User: The target is an IPT/TIG domain-containing protein from Pseudomonadota.

Target sequence: MALSLIMLLGLVSPASAQSEIAAPVVNSVTPTSGPTAGGALVYISGSGFSHAQPTGAVKIGATNATYTIRSDTQITATAPANAAGTYDITVTTPGGTSVTSAADQYTYVAPPMVSSFSPSAGPTTAGRR

Starting minibinder: ERVRVYDITYEGDLFVFFVKNNTLKGYSYDPQFSHSEPIPKGLSNEEIQEIVEDVFEKYIASR

This is the structural model for those sequences.
Amino acid sequence: MALSLIMLLGLVSPASAQSEIAAPVVNSVTPTSGPTAGGALVYISGSGFSHAQPTGAVKIGATNATYTIRSDTQITATAPANAAGTYDITVTTPGGTSVTSAADQYTYVAPPMVSSFSPSAGPTTAGRR
Amino acid sequence: ERVRVYDITYEGDLFVFFVKNNTLKGYSYDPQFSHSEPIPKGLSNEEIQEIVEDVFEKYIASR
């Protein structure tokens, strides 16, 4: 039994350290686009990432990404599936959620569609069946 | 825009506590720890730190 440690429980409290943190900042995302199916790696550069929780801190639009906090300035995320469009990537810590900007935008590009409509009444329509 | 955090490092793991909306919240990279507890308004930093200490001591004692 660690009795001396138990009697020093108030001293374990001094291992707690106070600091003030601001909301994180996203300075860039690379690449800035990817497929609507998701799965692409996205490198997020910025500041204030260290206190992000292990899950739920990184979103693209309203959708959670999976991610690894590499450092206070680097996150590697896997883009989730999303509808075509441009979305802000946000990072949340206890200091708040990163303010959105042009620097945090990720664009989902739909796969190519048949661009021609059924050009004839033959066996083909809309380029596919 | 700044938020005060109360960090405890224990056995190499970081436990982060902070107050938002009169609620003390805590978490760690280990997904086994998550805490949420309403607290009175107007507590000093030292009073919040004592609550953090108490929560953490109870957590360690219970696992």

Reply: All structures and outcomes here come from computation, not from laboratory measurement.

User: What happens to binding when the binder carries p.Val3Thr?

Reply: Predicted binding stays about level, so the starting design remains the current lead. This first-strand position keeps its backbone pairing with target Ile21 and its packing on Pro94. Threonine adds a hydrogen bond to target Pro94's backbone but loses contact with Gly95, perhaps an even trade.

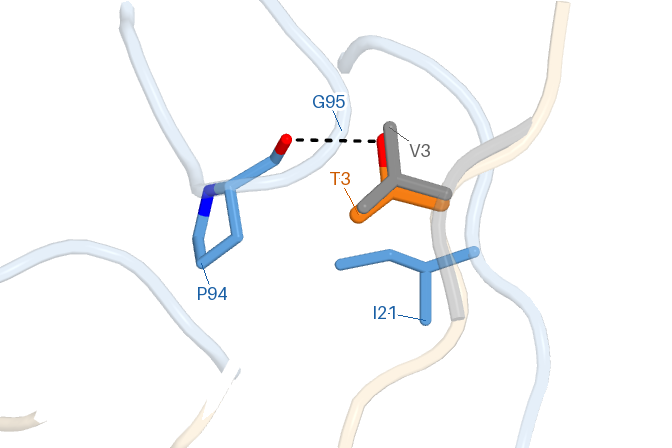
The p.Val3Thr swap, old side chain gray and new orange, with target Ile21, Pro94 and Gly95 in blue. Only one of the repeated predictions is pictured each time, with dashes for its possible hydrogen bonds; only those that persist from model to model count as bonds in the text.

User: Tell me if p.Asp7Asn compromises binding.

Reply: Yes, predicted binding is compromised. Both residues pair with target Ala17's backbone and hydrogen-bond to His51, so the contacts don't explain the drop. Aspartate's negative charge may suit that histidine better.

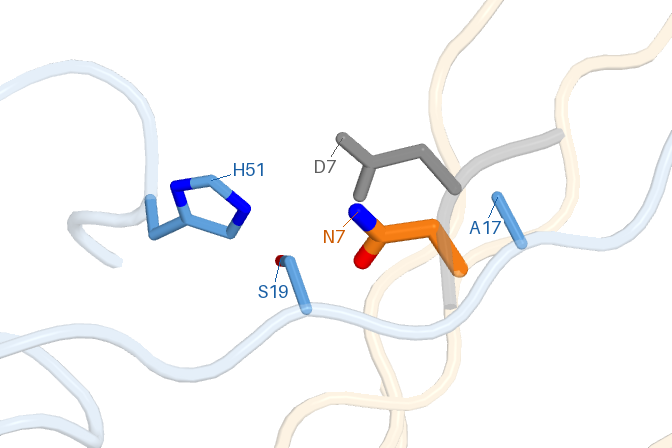
The p.Asp7Asn swap with target Ala17, Ser19 and His51.

User: Can I make p.Phe18Gln without losing binding?

Reply: No, binding is expected to drop. The binder's second-strand phenylalanine rests on target Pro94, and with glutamine the binder cannot be placed reliably. A polar amide probably substitutes poorly for ring-against-ring packing.

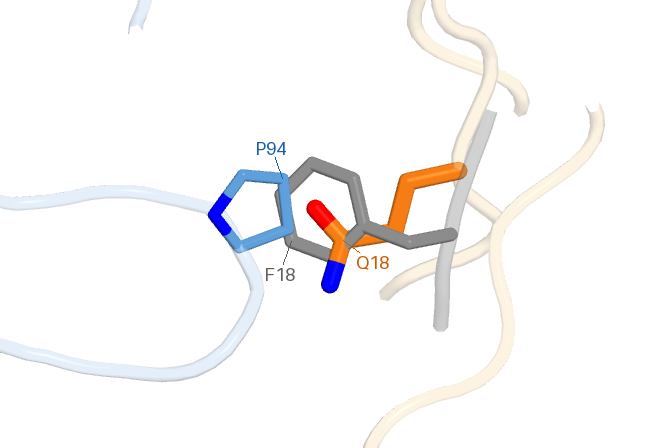
The p.Phe18Gln swap with target Pro94.

User: Is the p.Tyr29Gln candidate a downgrade from the current lead?

Reply: No, it is a predicted upgrade and becomes the current lead. Tyrosine in this binder loop lies against target Pro54. Glutamine keeps that contact, reaches target Ile69 and hydrogen-bonds to the backbone of Ala52 and Gln53, which apparently suits its flexible amide.

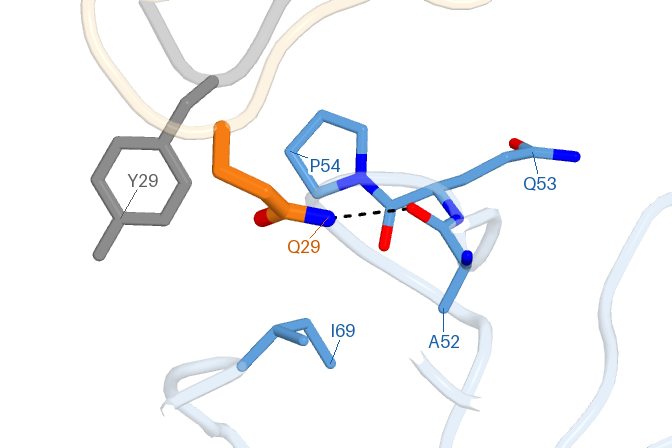
The p.Tyr29Gln swap with target Ala52, Gln53, Pro54 and Ile69.

User: Is p.Arg2Glu harmful or helpful?

Reply: Very harmful, by prediction. The binder's arginine hydrogen-bonds to target Glu20's backbone and lies along Glu20, Ile21 and Ala22. Glutamate leaves the binding arrangement uncertain, possibly because target Glu20 repels it.

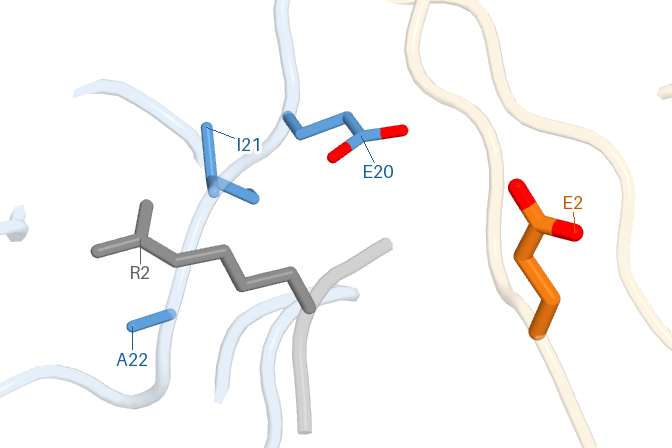
The p.Arg2Glu swap overlaid on the earlier pose, with target Glu20, Ile21 and Ala22.

User: Does p.Glu53Leu disrupt association with the target?

Reply: Yes, modelled association weakens. From the binder's helix, glutamate hydrogen-bonds to the side chain and backbone of target Ser16. Leucine instead touches target Ala15, which seemingly cannot repay the lost polar bonds.

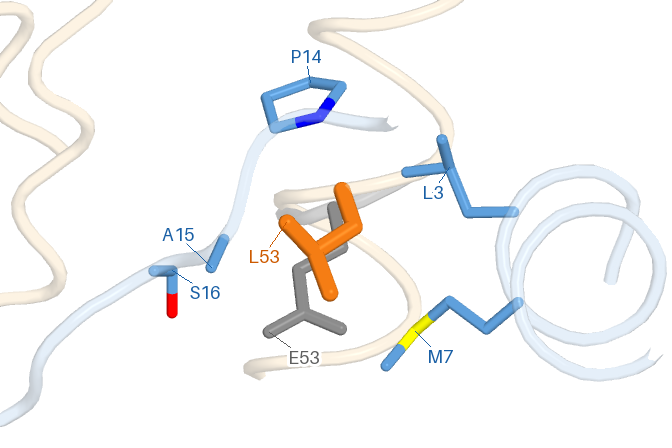
The p.Glu53Leu swap with target Pro14, Ala15 and Ser16.

User: What happens with p.Tyr27Val and p.Val52Phe together?

Reply: Predicted binding deteriorates sharply. The third-strand tyrosine hydrogen-bonds to target His51's backbone and covers His51 through Pro54, whereas valine reaches only Gln53. In the helix, binder Val52 grazes target Ser16, and phenylalanine finds no lasting contact. Binder Arg4, Gln29 and Gln49 also lose hydrogen bonds. Neither swap can be blamed alone.

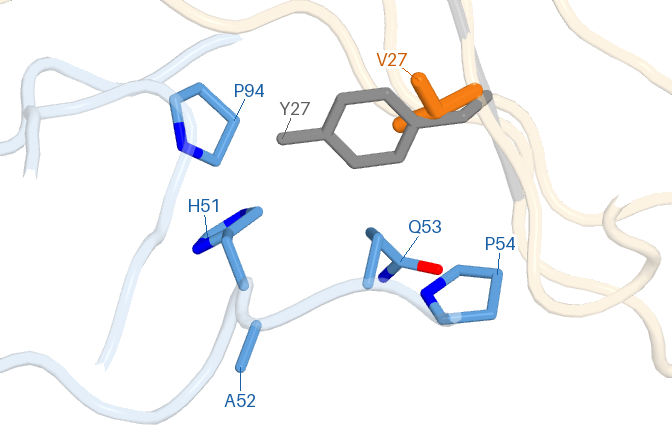
The p.Tyr27Val swap with target His51 through Pro54, and Pro94.

User: Tell me if p.Glu1Gln compromises binding.

Reply: It doesn't; it strengthens predicted binding and joins p.Tyr29Gln in the current lead. The binder's first residue only brushes target Ile21 and Gly95, and now Ala22 too. Such faint contacts explain little, though removing a negative charge in the region of target Glu20 may help.

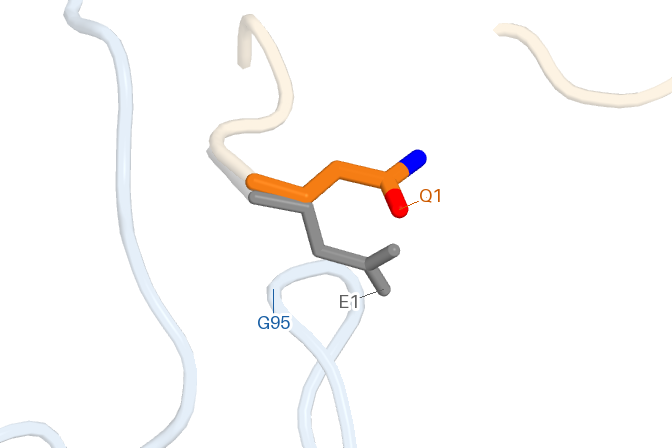
The p.Glu1Gln swap with target Gly95.

User: Can I combine p.Arg2Leu and p.Tyr6Ile without losing binding?

Reply: No, expected binding drops. Leucine still lies along target Glu20 through Ala22 but lacks arginine's hydrogen bond, while isoleucine keeps tyrosine's contact with target Gln18. Binder Tyr27, Gln29 and Gln49 lose some packing. The swaps' effects cannot be separated.

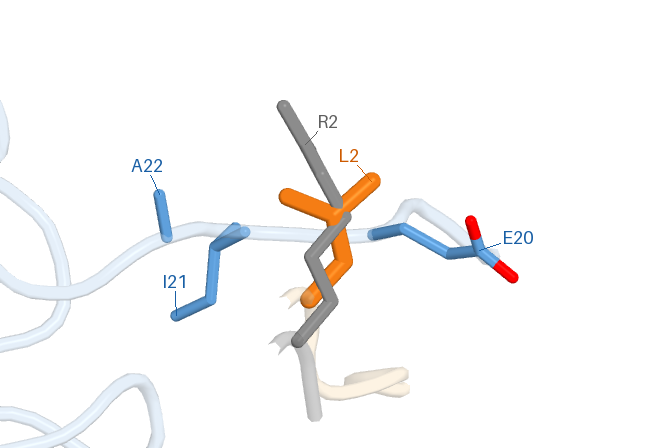
The p.Arg2Leu swap with target Glu20, Ile21 and Ala22.

User: Should p.Tyr6Trp be considered a downgrade?

Reply: Yes, a predicted downgrade. The larger first-strand ring keeps target Gln18 and adds Ser16. However, binder Arg4 loses its hydrogen bond to target Gln18 and salt bridge with Glu20, and binder Arg2 leaves target Ala22. The bulk may unsettle its neighbours.

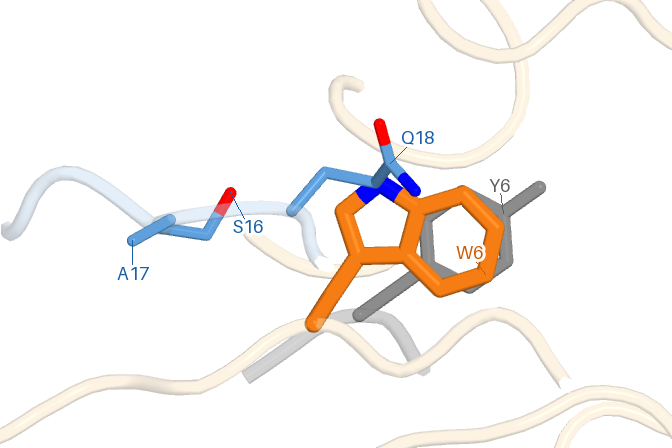
The p.Tyr6Trp swap with target Ser16, Ala17 and Gln18.

User: Is p.Tyr6His harmful or helpful?

Reply: Very harmful, the prediction suggests. Tyrosine leans on target Gln18, but histidine yields no dependable placement of the binder. With both larger and smaller rings faring worse, tyrosine's particular size and chemistry seem to matter.

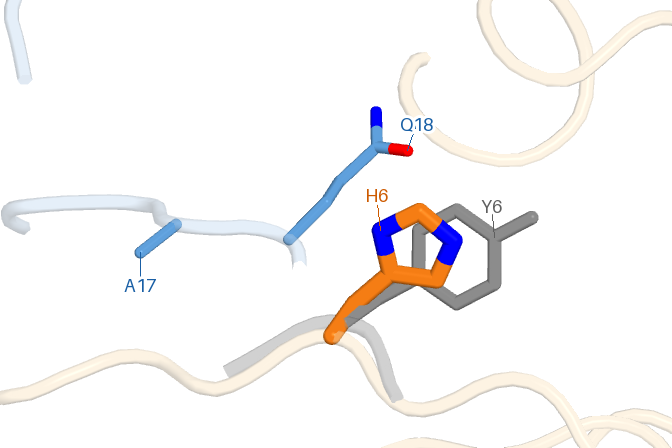
The p.Tyr6His swap overlaid on the earlier pose, with target Ala17 and Gln18.

User: Does p.Val16Asn disrupt association?

Reply: Yes, severely in the model. Either second-strand residue touches target His51, but contacts shift elsewhere. Binder Gln29 trades target Ala52 and Pro54 for hydrogen bonds to the backbone of Tyr67 and Ile69. Binder Tyr27 loses target Pro94, while binder Tyr10 gains target Val12. A polar group may fit this packed spot poorly.

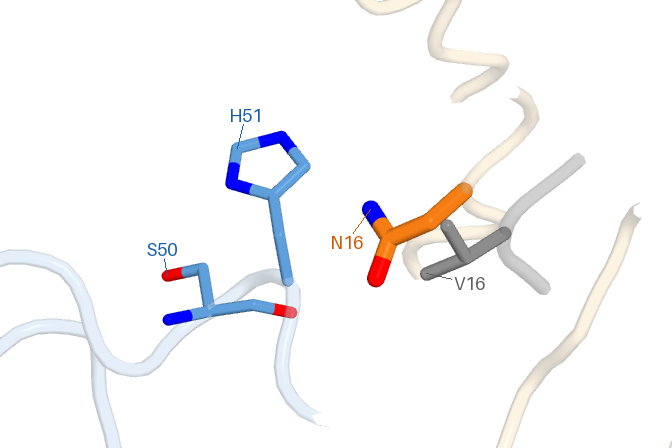
The p.Val16Asn swap with target Ser50 and His51.

User: What happens when the candidate carries p.Arg2Phe and p.Val16His?

Reply: Predicted binding deteriorates greatly. Phenylalanine preserves arginine's packing but not its hydrogen bond to target Glu20. Histidine stays against target His51 and adds a bond to Ser50's backbone. Meanwhile, binder Tyr27 loses target Pro94, and binder Gln29 loses its bond to target Ala52 and contact with Ile69. Either swap could be responsible.

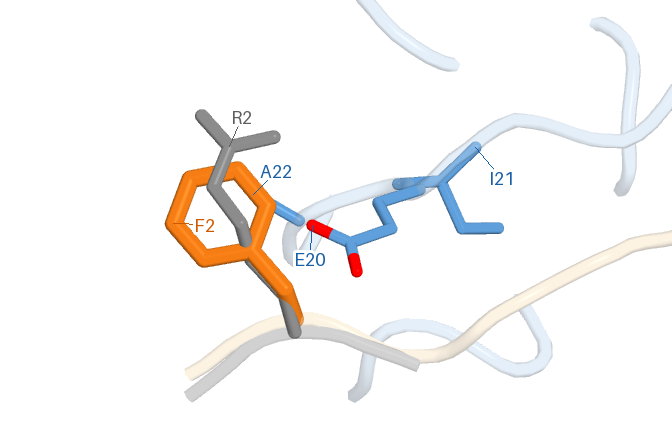
The p.Arg2Phe swap with target Glu20, Ile21 and Ala22.

User: Tell me if p.Tyr27Leu compromises binding.

Reply: Yes, computed binding is compromised. Tyrosine bonds to target His51's backbone and spans His51 through Pro54 plus Pro94; leucine retains only Gln53. Binder Gln29 and Gln49 lose contacts too. Hydrophobicity alone appears insufficient here.

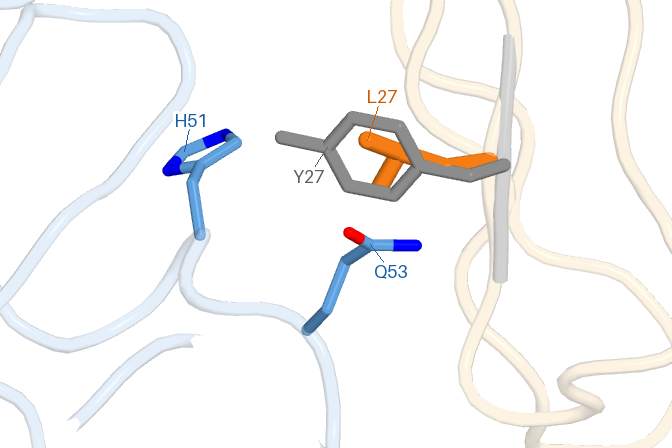
The p.Tyr27Leu swap, with the old binder overlaid on the new pose, beside target His51 and Gln53.

User: Can I combine p.Tyr10Phe and p.His35Tyr without losing binding?

Reply: Yes, binding is predicted to improve, and both enter the current lead. On the first strand, tyrosine touches target Pro14, while phenylalanine also reaches Val12 and Ser13, plausibly because this largely nonpolar patch suits a ring without a hydroxyl. Binder position 35, on the fourth strand, has no persistent target contact before or after. Still, neither swap can take sole credit.

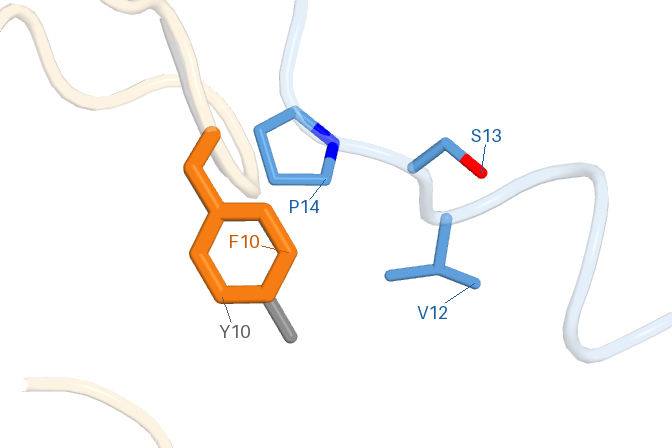
The p.Tyr10Phe swap with target Val12, Ser13 and Pro14.

User: Is p.Tyr27Asp a downgrade from the current lead?

Reply: Yes, a large predicted downgrade. Tyrosine's broad contact with target His51 through Pro54 and Pro94 gives way to an uncertain complex. A short, charged side chain probably cannot cover that surface and is costly to bury.

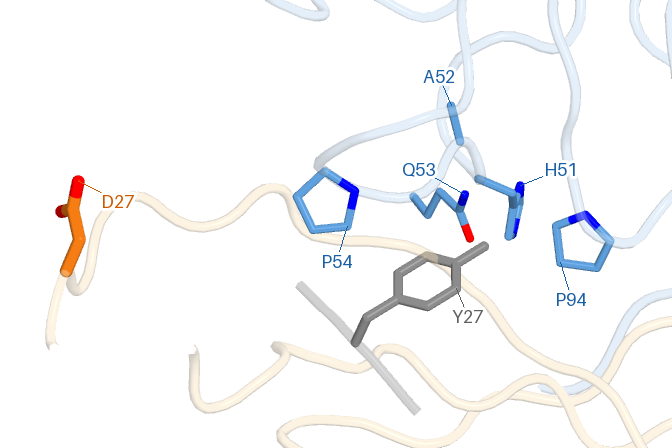
The p.Tyr27Asp swap overlaid on the earlier pose, with target His51 through Pro54, and Pro94.

User: Is p.Ile8Leu with p.Leu14Gln harmful or helpful?

Reply: Very harmful, as modelled. Binder position 8 keeps target Pro14 and adds Ser16, but glutamine gives up the second-strand leucine's contact with target Ser50. Binder Val5 gains target Ser19, while binder Gln29 loses target Ile69 and binder Glu53 loses a bond to target Ser16. Either swap may disturb the sheet's nonpolar packing.

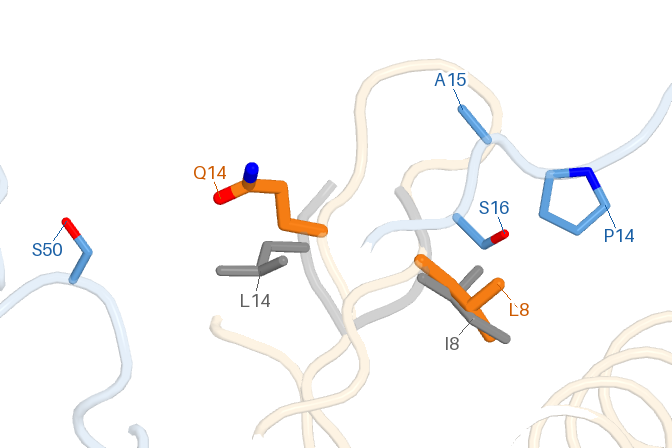
The p.Ile8Leu and p.Leu14Gln swaps with target Pro14, Ala15, Ser16 and Ser50.

User: Does p.Gln32Asp disrupt association?

Reply: No, predicted association is essentially unaffected, and the current lead stands. Neither residue in this binder loop consistently touches the target, which probably explains the tolerance.

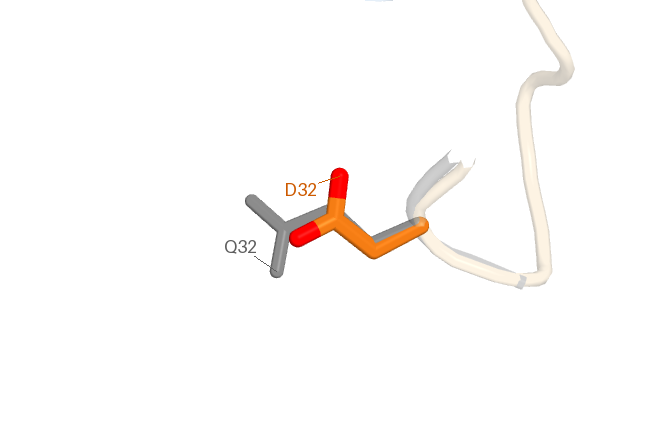
The p.Gln32Asp swap, with no target residue near enough to draw.

User: What happens to binding with p.Tyr27Arg?

Reply: It is predicted to deteriorate sharply. Arginine hydrogen-bonds to target Gln53 but forfeits tyrosine's bond to target His51 and its broad packing. Like the other replacements here, it lacks the aromatic ring and hydroxyl this surface seems to favor.

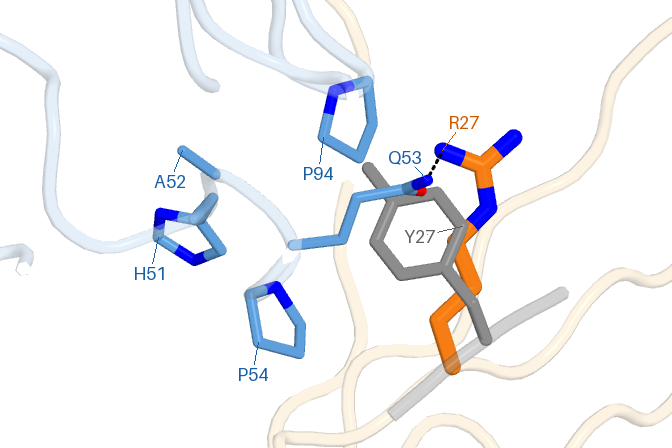
The p.Tyr27Arg swap with target His51 through Pro54, and Pro94.

User: Which candidate is best overall?

Reply: The one carrying p.Glu1Gln, p.Tyr10Phe, p.Tyr29Gln and p.His35Tyr. It is predicted to bind far better than the start, with a confidently modelled interface.

Final sequence: QRVRVYDITFEGDLFVFFVKNNTLKGYSQDPQFSYSEPIPKGLSNEEIQEIVEDVFEKYIASR

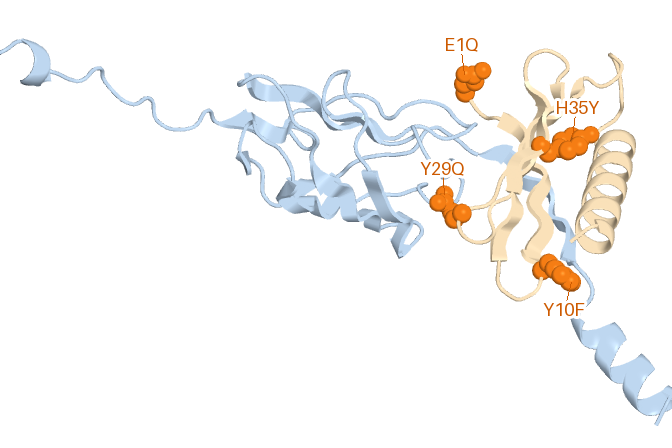
The final complex, target pale blue and binder pale orange, with changed side chains as orange spheres.

User: What does this target want from a binder?

Reply: The predictions favor an extended strand in which binder Val3, Val5, Asp7 and Thr9 pair with the backbone of target Ile21, Ser19, Ala17 and Ala15. Alongside, they favor binder Arg2 and Arg4 near target Glu20, tyrosine at binder position 6 against target Gln18, and aspartate at binder position 7 beside target His51. Neutral glutamine is preferred at binder position 1, and phenylalanine at 10 looks useful, though it appears only together with binder Tyr35.

Around target His51 through Pro54 and Pro94, they favor the binder's nonpolar Val16, aromatic Phe18, broadly packed Tyr27 and hydrogen-bonding Gln29. From the helix, polar binder Gln49 and Glu53 engage target Ser16.

They disfavor negative charge at binder position 2, polar residues at 16 or 18, leucine at 53, and every replacement tried for Tyr6 or Tyr27. A new local contact tends not to pay when established contacts elsewhere are lost.